The surface this nanobody covers combines helical faces, short strands and an adjoining loop. It belongs to the target, a DeoR family transcriptional regulator from Oscillospiraceae, whose sequence here may represent just one domain.

Target sequence: MGPSERRQAIWEYLCSARFDTTKHLADRFGVCERTIRSDLLALACTYPIETSFGPYGGIRVSNWYHPK

Starting nanobody: QVQLVESGGGSVQAGGSLRLSCAASGNISSFYEMGWFRQGPGKEREGVASILIASGTTYYTDSVKGRFTISQDNAKNTIYLQMNSLKPEDTAMYFCAGNDLSDIFATDEDDVAYWGRGTQVTVSS

The two are predicted to dock like this:
């Protein structure tokens, strides 16, 4: 699976899951966390992704955004 | 270089209230996220509350929900932690934390770029 295909799959997964961690995404997609961070950076240029270091930290799709 | 300075710590009886302040030396609108961590005696440091500066979205650990409120005052470049109904279990050193906009992929404590020195909160029964 190429980087574009992986990034699209990550975005589709996040739209359904609404939240995940970089560790779980790395395990799910079979890549290292550095690759996941690179993928998320690319996605954040286009899609409403938020991150947090605080309680229950991780990656979220913005609450207002719900794809069909 | 941004500095974070906490204040408002102290000793209080169980059931009491305290308000912590964290003043930034720079403009807090340059931050993506600010928040509070705490470390109790013999425990690992844990996240307490955080706020996404642009949106005002807040996060809280379960043990403080309904009791603690994080807020921001951009004119004063300060965030606050209003702590109500304090319990002995809340006794800890409280640290202010922040990441600026260049660090938007901070997803846990290890990614925090800026730390304050901490302020002690002691809750006696």
């Amino acid at each position: 699976m190429g980087p574009s295909e992986r990034r699209q799959a990550i975005w589709e997964y996040l739209c359904s899951a609404r939240f995940d961690t970089t560790k779980h995404l790395a395990d799910r997609f079979g890549v290292c966390e550095r690759t996941i961070r690179s993928d998320l950076l690319a996605l954040a240029c286009t899609y409403p992704i938020e991150t947090s270091f605080g309680p229950y930290g991780g990656i979220r799709v913005s609450n207002w955004y719900h794809p069909k | 270089q941004v500095q974070l300075v906490e204040s408002g710590g102290g000793s209080v009886q169980a059931g009491g209230s305290l308000r912590l302040s964290c003043a930034a030396s720079g403009n807090i609108s340059s931050f993506y996220e600010m928040g509070w961590f705490r470390q109790g005696p013999g425990k690992e440091r844990e996240g307490v509350a955080s706020i996404l500066i642009a949106s005002g979205t807040t996060y809280y650990t379960d043990s403080v929900k309904g009791r603690f409120t994080i807020s921001q005052d951009n004119a004063k470049n300060t965030i606050y932690l209003q702590m109500n109904s304090l319990k002995p279990e809340d006794t800890a050193m409280y640290f202010c934390a922040g990441n600026d906009l260049s660090d938007i992929f901070a997803t846990d404590e290890d990614d925090v770029a800026y730390w304050g020195r901490g302020t002690q909160v002691t809750v006696s029964s």

All structures and binding effects here are computed, with none measured in a laboratory. Numbering runs sequentially along each chain, without an antibody scheme. Each trial modifies the incumbent, the best design so far, which at first is the starting nanobody.

Would swapping the incumbent for G35→P/D111→Y improve binding? No, the prediction is a large setback, with no reliable pose. The binder's G35, in CDR1, grazes target F53, while D111 in CDR3 forms a salt bridge with target R37. Proline restricts the backbone and tyrosine replaces a charge with bulk, so either could be responsible.

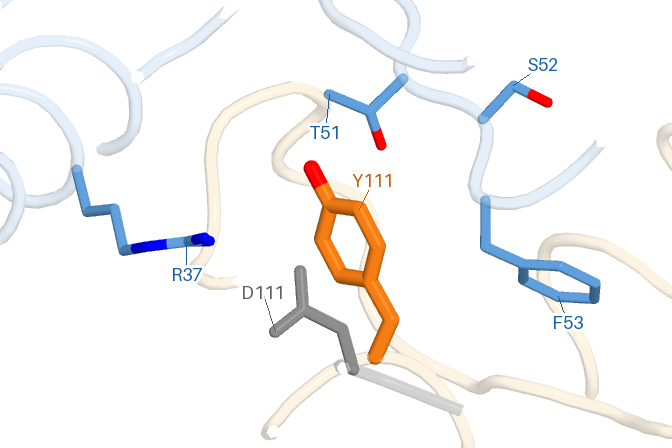
D111→Y overlaid on the earlier pose near target R37 and F53, with the old side chain gray, the new one orange and target residues blue. Here and below, any dashes link polar atoms that lie close in one sampled model; a bond that most other predictions lack is treated as absent in the text.

Does D108→L gain or lose affinity? It is predicted to lose a great deal, and no convincing complex emerges. This CDR3 aspartate only brushes target S52 and F53, so its contacts hardly explain the loss. The position may need a polar side chain.

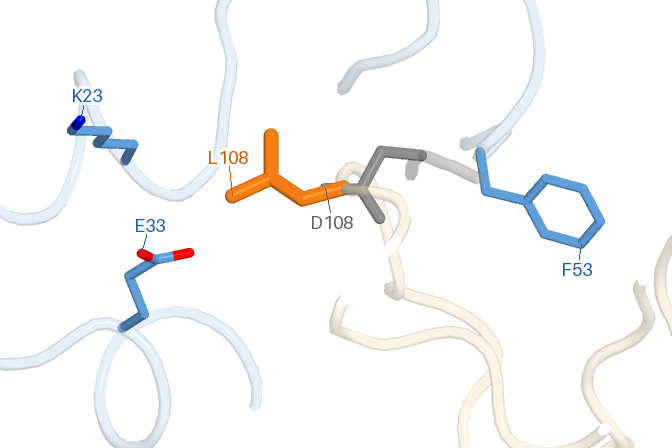
D108→L with target K23, E33 and F53.

Is N99→G predicted to improve on the incumbent? No, it is a large step backward, leaving the binding mode uncertain. N99 in CDR3 rests against target F53. Glycine removes that side chain and frees the backbone, plausibly weakening the ring's support.

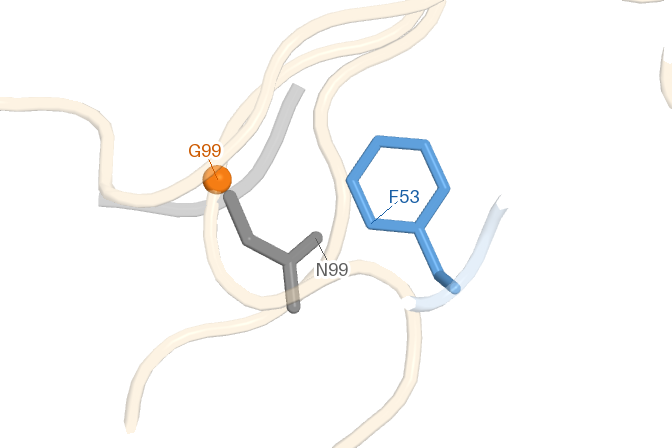
N99→G overlaid on the earlier pose beside target F53.

Would ordering S50→G/D111→N give me a better binder? No, a much worse one is expected, without a dependable pose. S50 in CDR2 lightly touches target S52, G54 and P55. Glycine strips away its side chain, while asparagine neutralizes the binder's partner for target R37. This trial cannot separate the effects.

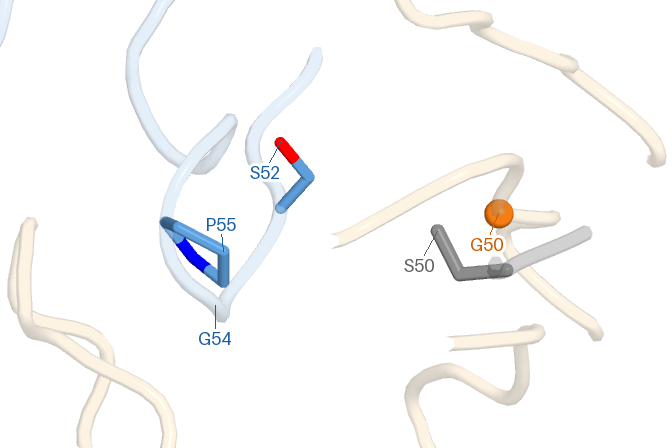
S50→G with target S52, G54 and P55.

Can I order D108→E/V112→I without worrying about losing binding? Yes, predicted binding improves, and this becomes the incumbent. The longer E108 reaches target K23, packing against it and hydrogen bonding to its backbone, despite lying near the like charge of target E33. I112, also in CDR3, meets target F53 as valine did.

Elsewhere, the binder's F105 adds packing with target R37 and I59, and its T107 with target S52, while its A97 and A106 lose their hold on F53. The extra reach at 108 is an appealing explanation, but both substitutions arrive together.

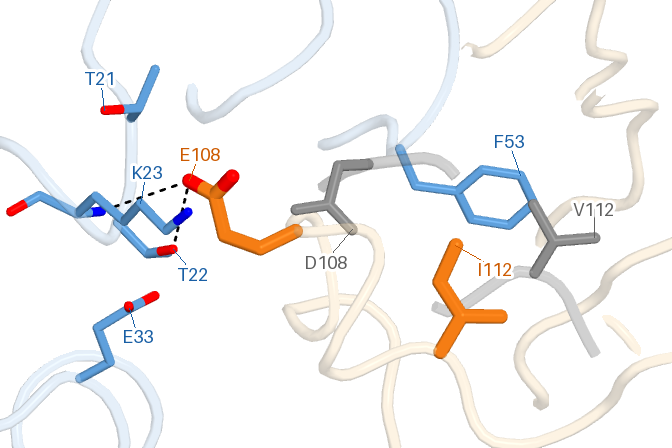
D108→E/V112→I with target K23, E33 and F53.

Would replacing the incumbent with S50→D/Y59→T/E108→D improve binding? No, a setback is predicted. D50 gains a hydrogen bond to target S52 and packs against G54 and P55, while CDR2 position 59 shifts from target S52 to P55. The shorter D108 loses target K23 but stays near the acidic target E33. That loss may outweigh the new contacts.

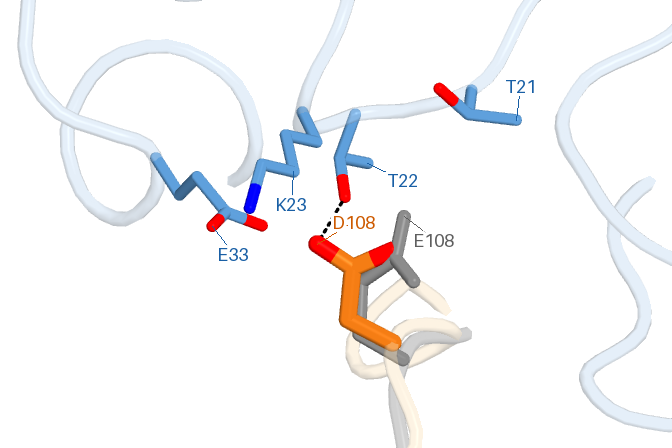
E108→D with target T22, K23 and E33.

Does E33→K/D103→E gain or lose affinity? Predicted affinity falls sharply, and no trustworthy pose remains. The binder's E33, in CDR1, hydrogen bonds to target S52 and the backbone of F53 and G54. Lysine cannot accept hydrogen bonds as a carboxylate does, making it the likelier cause, although D103, which grazes target R37 from CDR3, also changes.

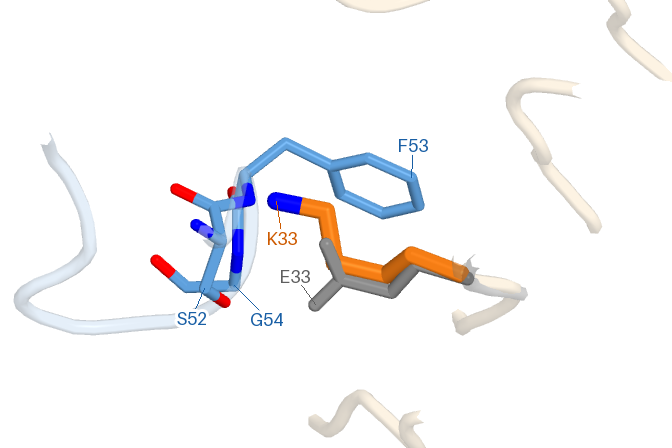
E33→K overlaid on the earlier pose with target S52, F53 and G54.

Is S50→A predicted to be an improvement? No, it is a step backward. Alanine still skims target F53, G54 and P55 but no longer S52, and the binder's E108 loses its hydrogen bond to target K23. The serine hydroxyl may help position the binder despite its faint contacts.

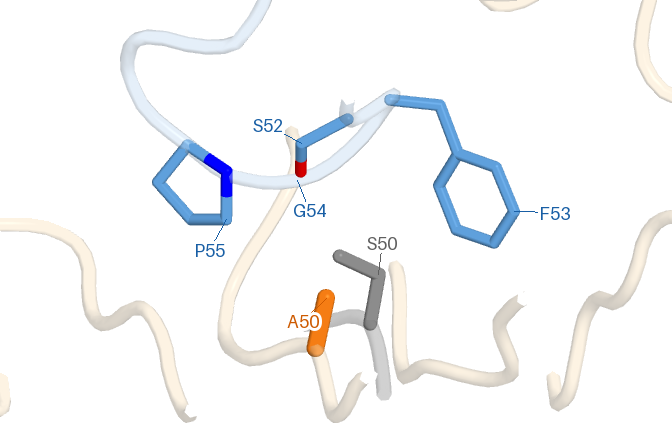
S50→A with target S52, F53, G54 and P55.

Would ordering T107→E/I112→F give me a better binder? No, the model expects a far worse one and cannot place it confidently. In CDR3, T107 sits against target S52 and G58, and I112 against target F53. Both replacements are larger and one is charged, so crowding or charge burial could be at work.

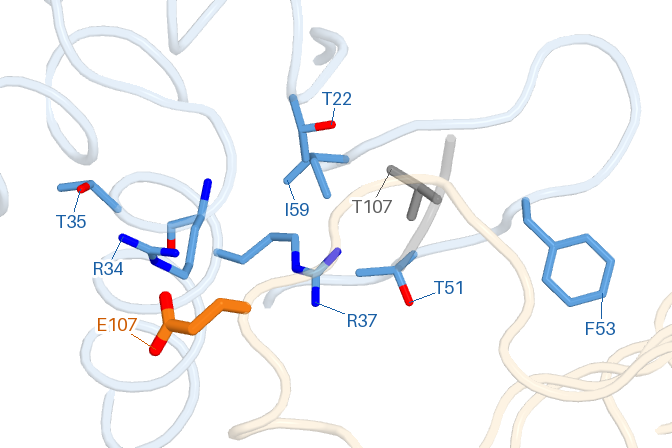
T107→E overlaid on the earlier pose with target T22, R37, T51 and F53.

Can I order E33→D without risking binding? No, predicted binding drops steeply, with no settled pose. Aspartate keeps the binder's negative charge but is one carbon shorter. It probably cannot span the hydrogen bonds to target S52, F53 and G54, suggesting that reach matters as well as charge.

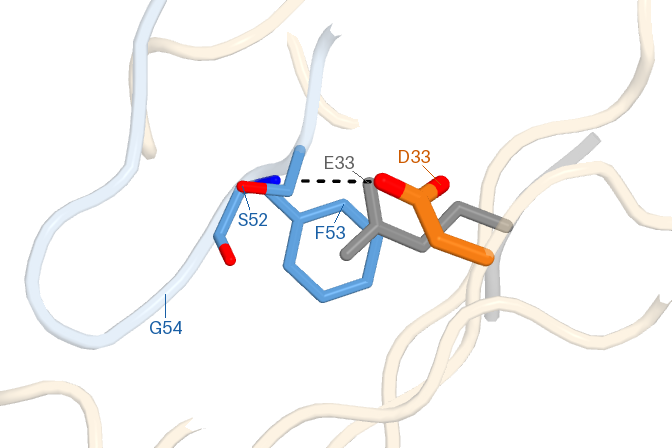
E33→D with target S52, F53 and G54.

Would swapping the incumbent for N99→E improve binding? No, the prediction is a setback. Glutamate still packs against target F53, but the binder's E108 loses both its hydrogen bond and its packing with target K23. A longer, charged residue at 99 may shift the rest of CDR3.

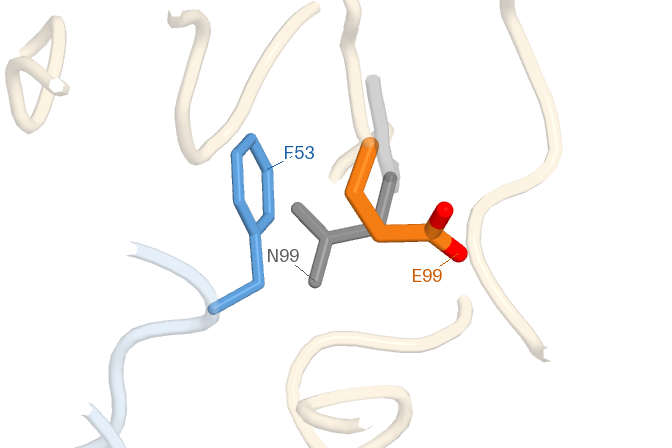
N99→E beside target F53.

Does Y59→P/G98→F/E108→Y gain or lose affinity? It loses heavily in the prediction, and its placement is unresolved. The binder gives up the tyrosine resting on target S52 and the glutamate reaching target K23, and gains a ring where G98 in CDR3 grazes target F53. Any of these could be disruptive.

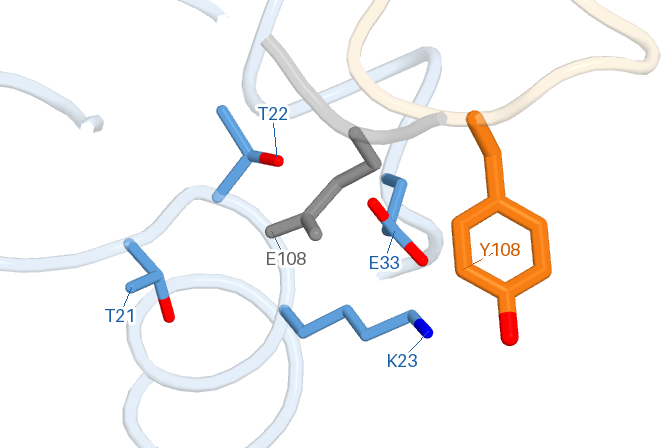
E108→Y overlaid on the earlier pose with target T22, K23 and E33.

Is E33→D/N99→D predicted to improve on the incumbent? No, it is a large step backward, again without a credible pose. Shortening the binder's E33 was already enough for such a loss. Putting a charge against target F53 at position 99 brings no rescue, and its own effect is hidden.

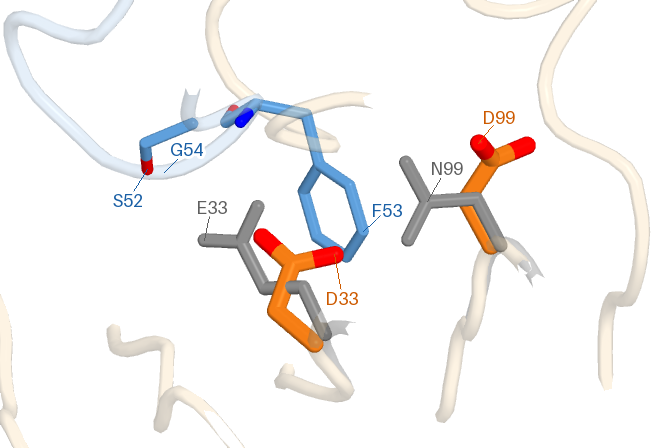
E33→D/N99→D overlaid on the earlier pose with target S52, F53 and G54.

Would ordering Y32→W/Y59→M/E109→I give me a better binder? Yes, a better one is predicted, and it becomes the incumbent. In CDR1, W32 keeps tyrosine's hydrogen bond to the backbone of target T51 and trades another hydrogen bond to that residue for packing. The binder's I104 also packs against T51 now.

M59 preserves the contact with target S52, while CDR3 position 109 makes no steady contact before or after. Fuller coverage of T51 could explain the gain, though no substitution is tested alone.

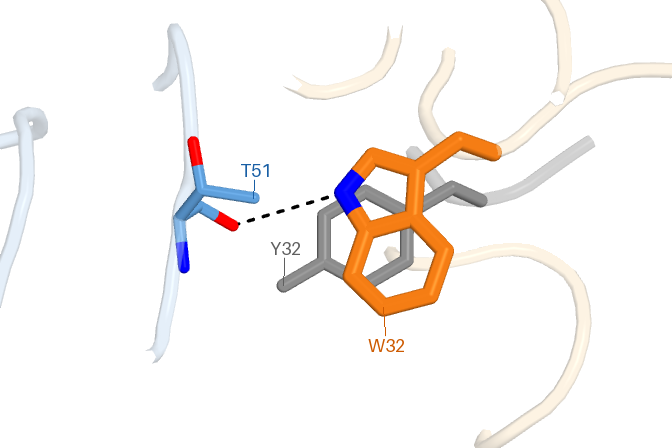
Y32→W beside target T51.

Can I order D111→N without worrying about losing binding? Yes, binding is expected to improve, and this variant takes over as incumbent. D111 forms a salt bridge with target R37 but also lies close to the negative target E33. Neutral N111 gives up the bridge, keeps packing against R37 and hydrogen bonds to that glutamate. The binder's I104 additionally meets target L41.

Turning a repulsion into a hydrogen bond seems worth more than this salt bridge. The result also casts suspicion on S50→G in the earlier pairing, although the background has changed.

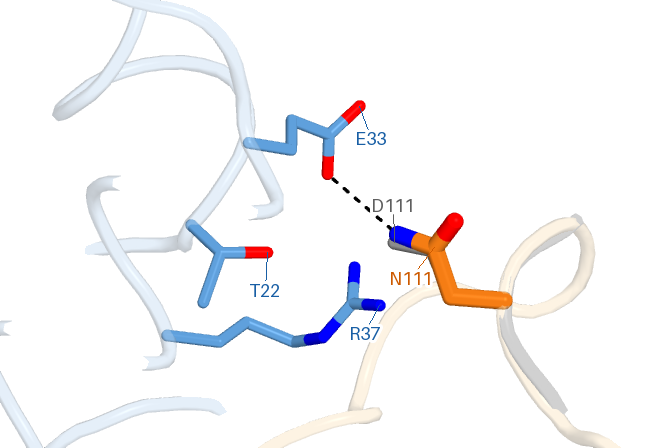
D111→N with target T22, E33 and R37.

Would replacing the incumbent with S50→Q improve binding? No, a large setback is predicted, with no clear docking position. Serine fits lightly against the target stretch from S52 to P55, where glutamine may be too long. Since alanine also fares worse, both size and the hydroxyl appear to matter.

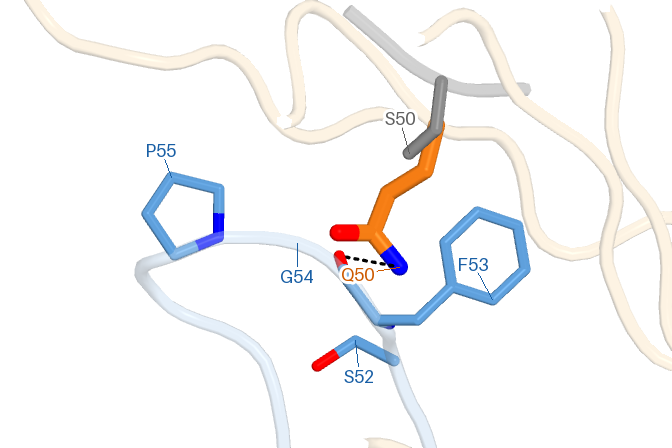
S50→Q with target S52, F53, G54 and P55.

Does G35→S/L52→Y gain or lose affinity? It is predicted to lose substantially, and no reliable complex forms in the model. The binder's G35 just touches target F53, and its CDR2 residue L52 just touches target T51. Both grow, so crowding is possible, but these faint contacts do not identify a cause.

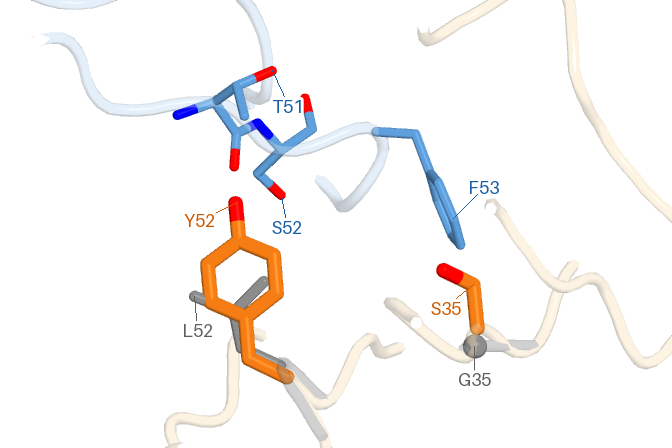
G35→S/L52→Y overlaid on the earlier pose with target T51, S52 and F53.

Is F105→Y predicted to be an improvement? No, it is a large step backward. From CDR3, F105 packs against target R37, L40, L41, A44, I49, T51 and I59. Tyrosine loses A44, I49 and I59, and the neighbouring I104 loses target L41. The added hydroxyl probably keeps the ring from settling into this largely hydrophobic pocket.

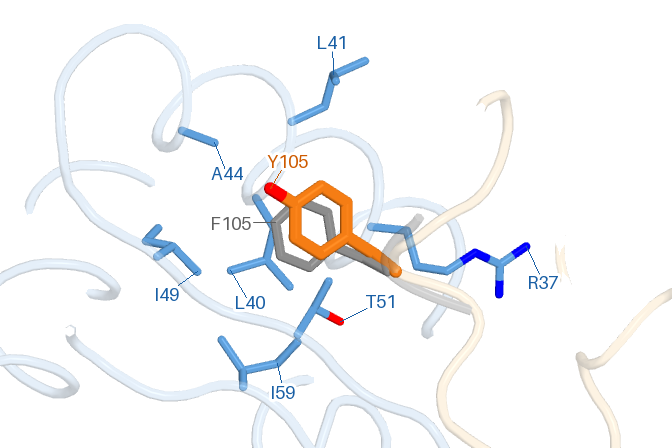
F105→Y with target R37, L40, L41, A44, I49, T51 and I59.

Would ordering F105→D/E108→D give me a better binder? No, a far worse one is predicted, with no convincing pose. One aspartate replaces the pocket-filling ring with a small charged group, and the other shortens the side chain that reaches target K23. Given tyrosine's result, losing F105 is probably costly, though the effects are not separated.

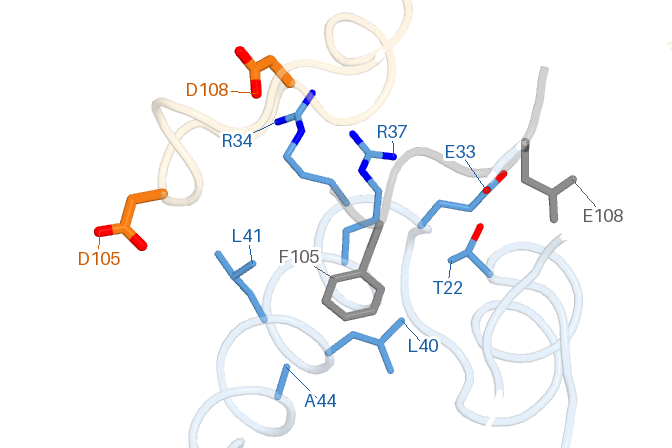
F105→D/E108→D with target E33, R37, L40, L41 and A44.

The best design overall carries Y32→W/Y59→M/D108→E/E109→I/D111→N/V112→I. It is predicted to bind far better than the starting nanobody, with a confidently modelled interface.

Final nanobody: QVQLVESGGGSVQAGGSLRLSCAASGNISSFWEMGWFRQGPGKEREGVASILIASGTTMYTDSVKGRFTISQDNAKNTIYLQMNSLKPEDTAMYFCAGNDLSDIFATEIDNIAYWGRGTQVTVSS

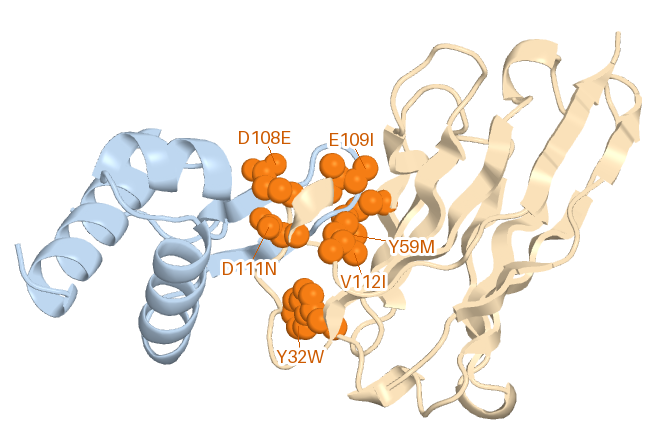
The final complex, with the target pale blue, the binder pale orange and side chains that differ from the start as orange spheres.

The predictions favor a binder that fills the target's hydrophobic pocket and embraces its strand and loop from T51 to Y56. Phenylalanine at binder position 105 serves the pocket, with I104 alongside. Glutamate at binder position 33 supplies hydrogen bonds to target S52, F53 and G54, while the binder's F37, N99, T107 and I112 surround the F53 ring. W32 covers target T51 and M59 meets target S52, though their individual benefits are untested. Framework residues T61 and D62 extend the interface to target P55 and Y56.

Near the target's charged residues, the favored arrangement is a long glutamate at binder position 108 to reach K23 and a neutral asparagine at 111 beside target E33. In the final model, the binder's D103 provides a salt bridge to target R37.

The predictions argue against adding polarity at binder position 105, shortening the glutamate at 33, putting glycine or an acid at 99, or leucine at 108. They also favor keeping the small serine at 50, where even a light contact proves sensitive to substitution.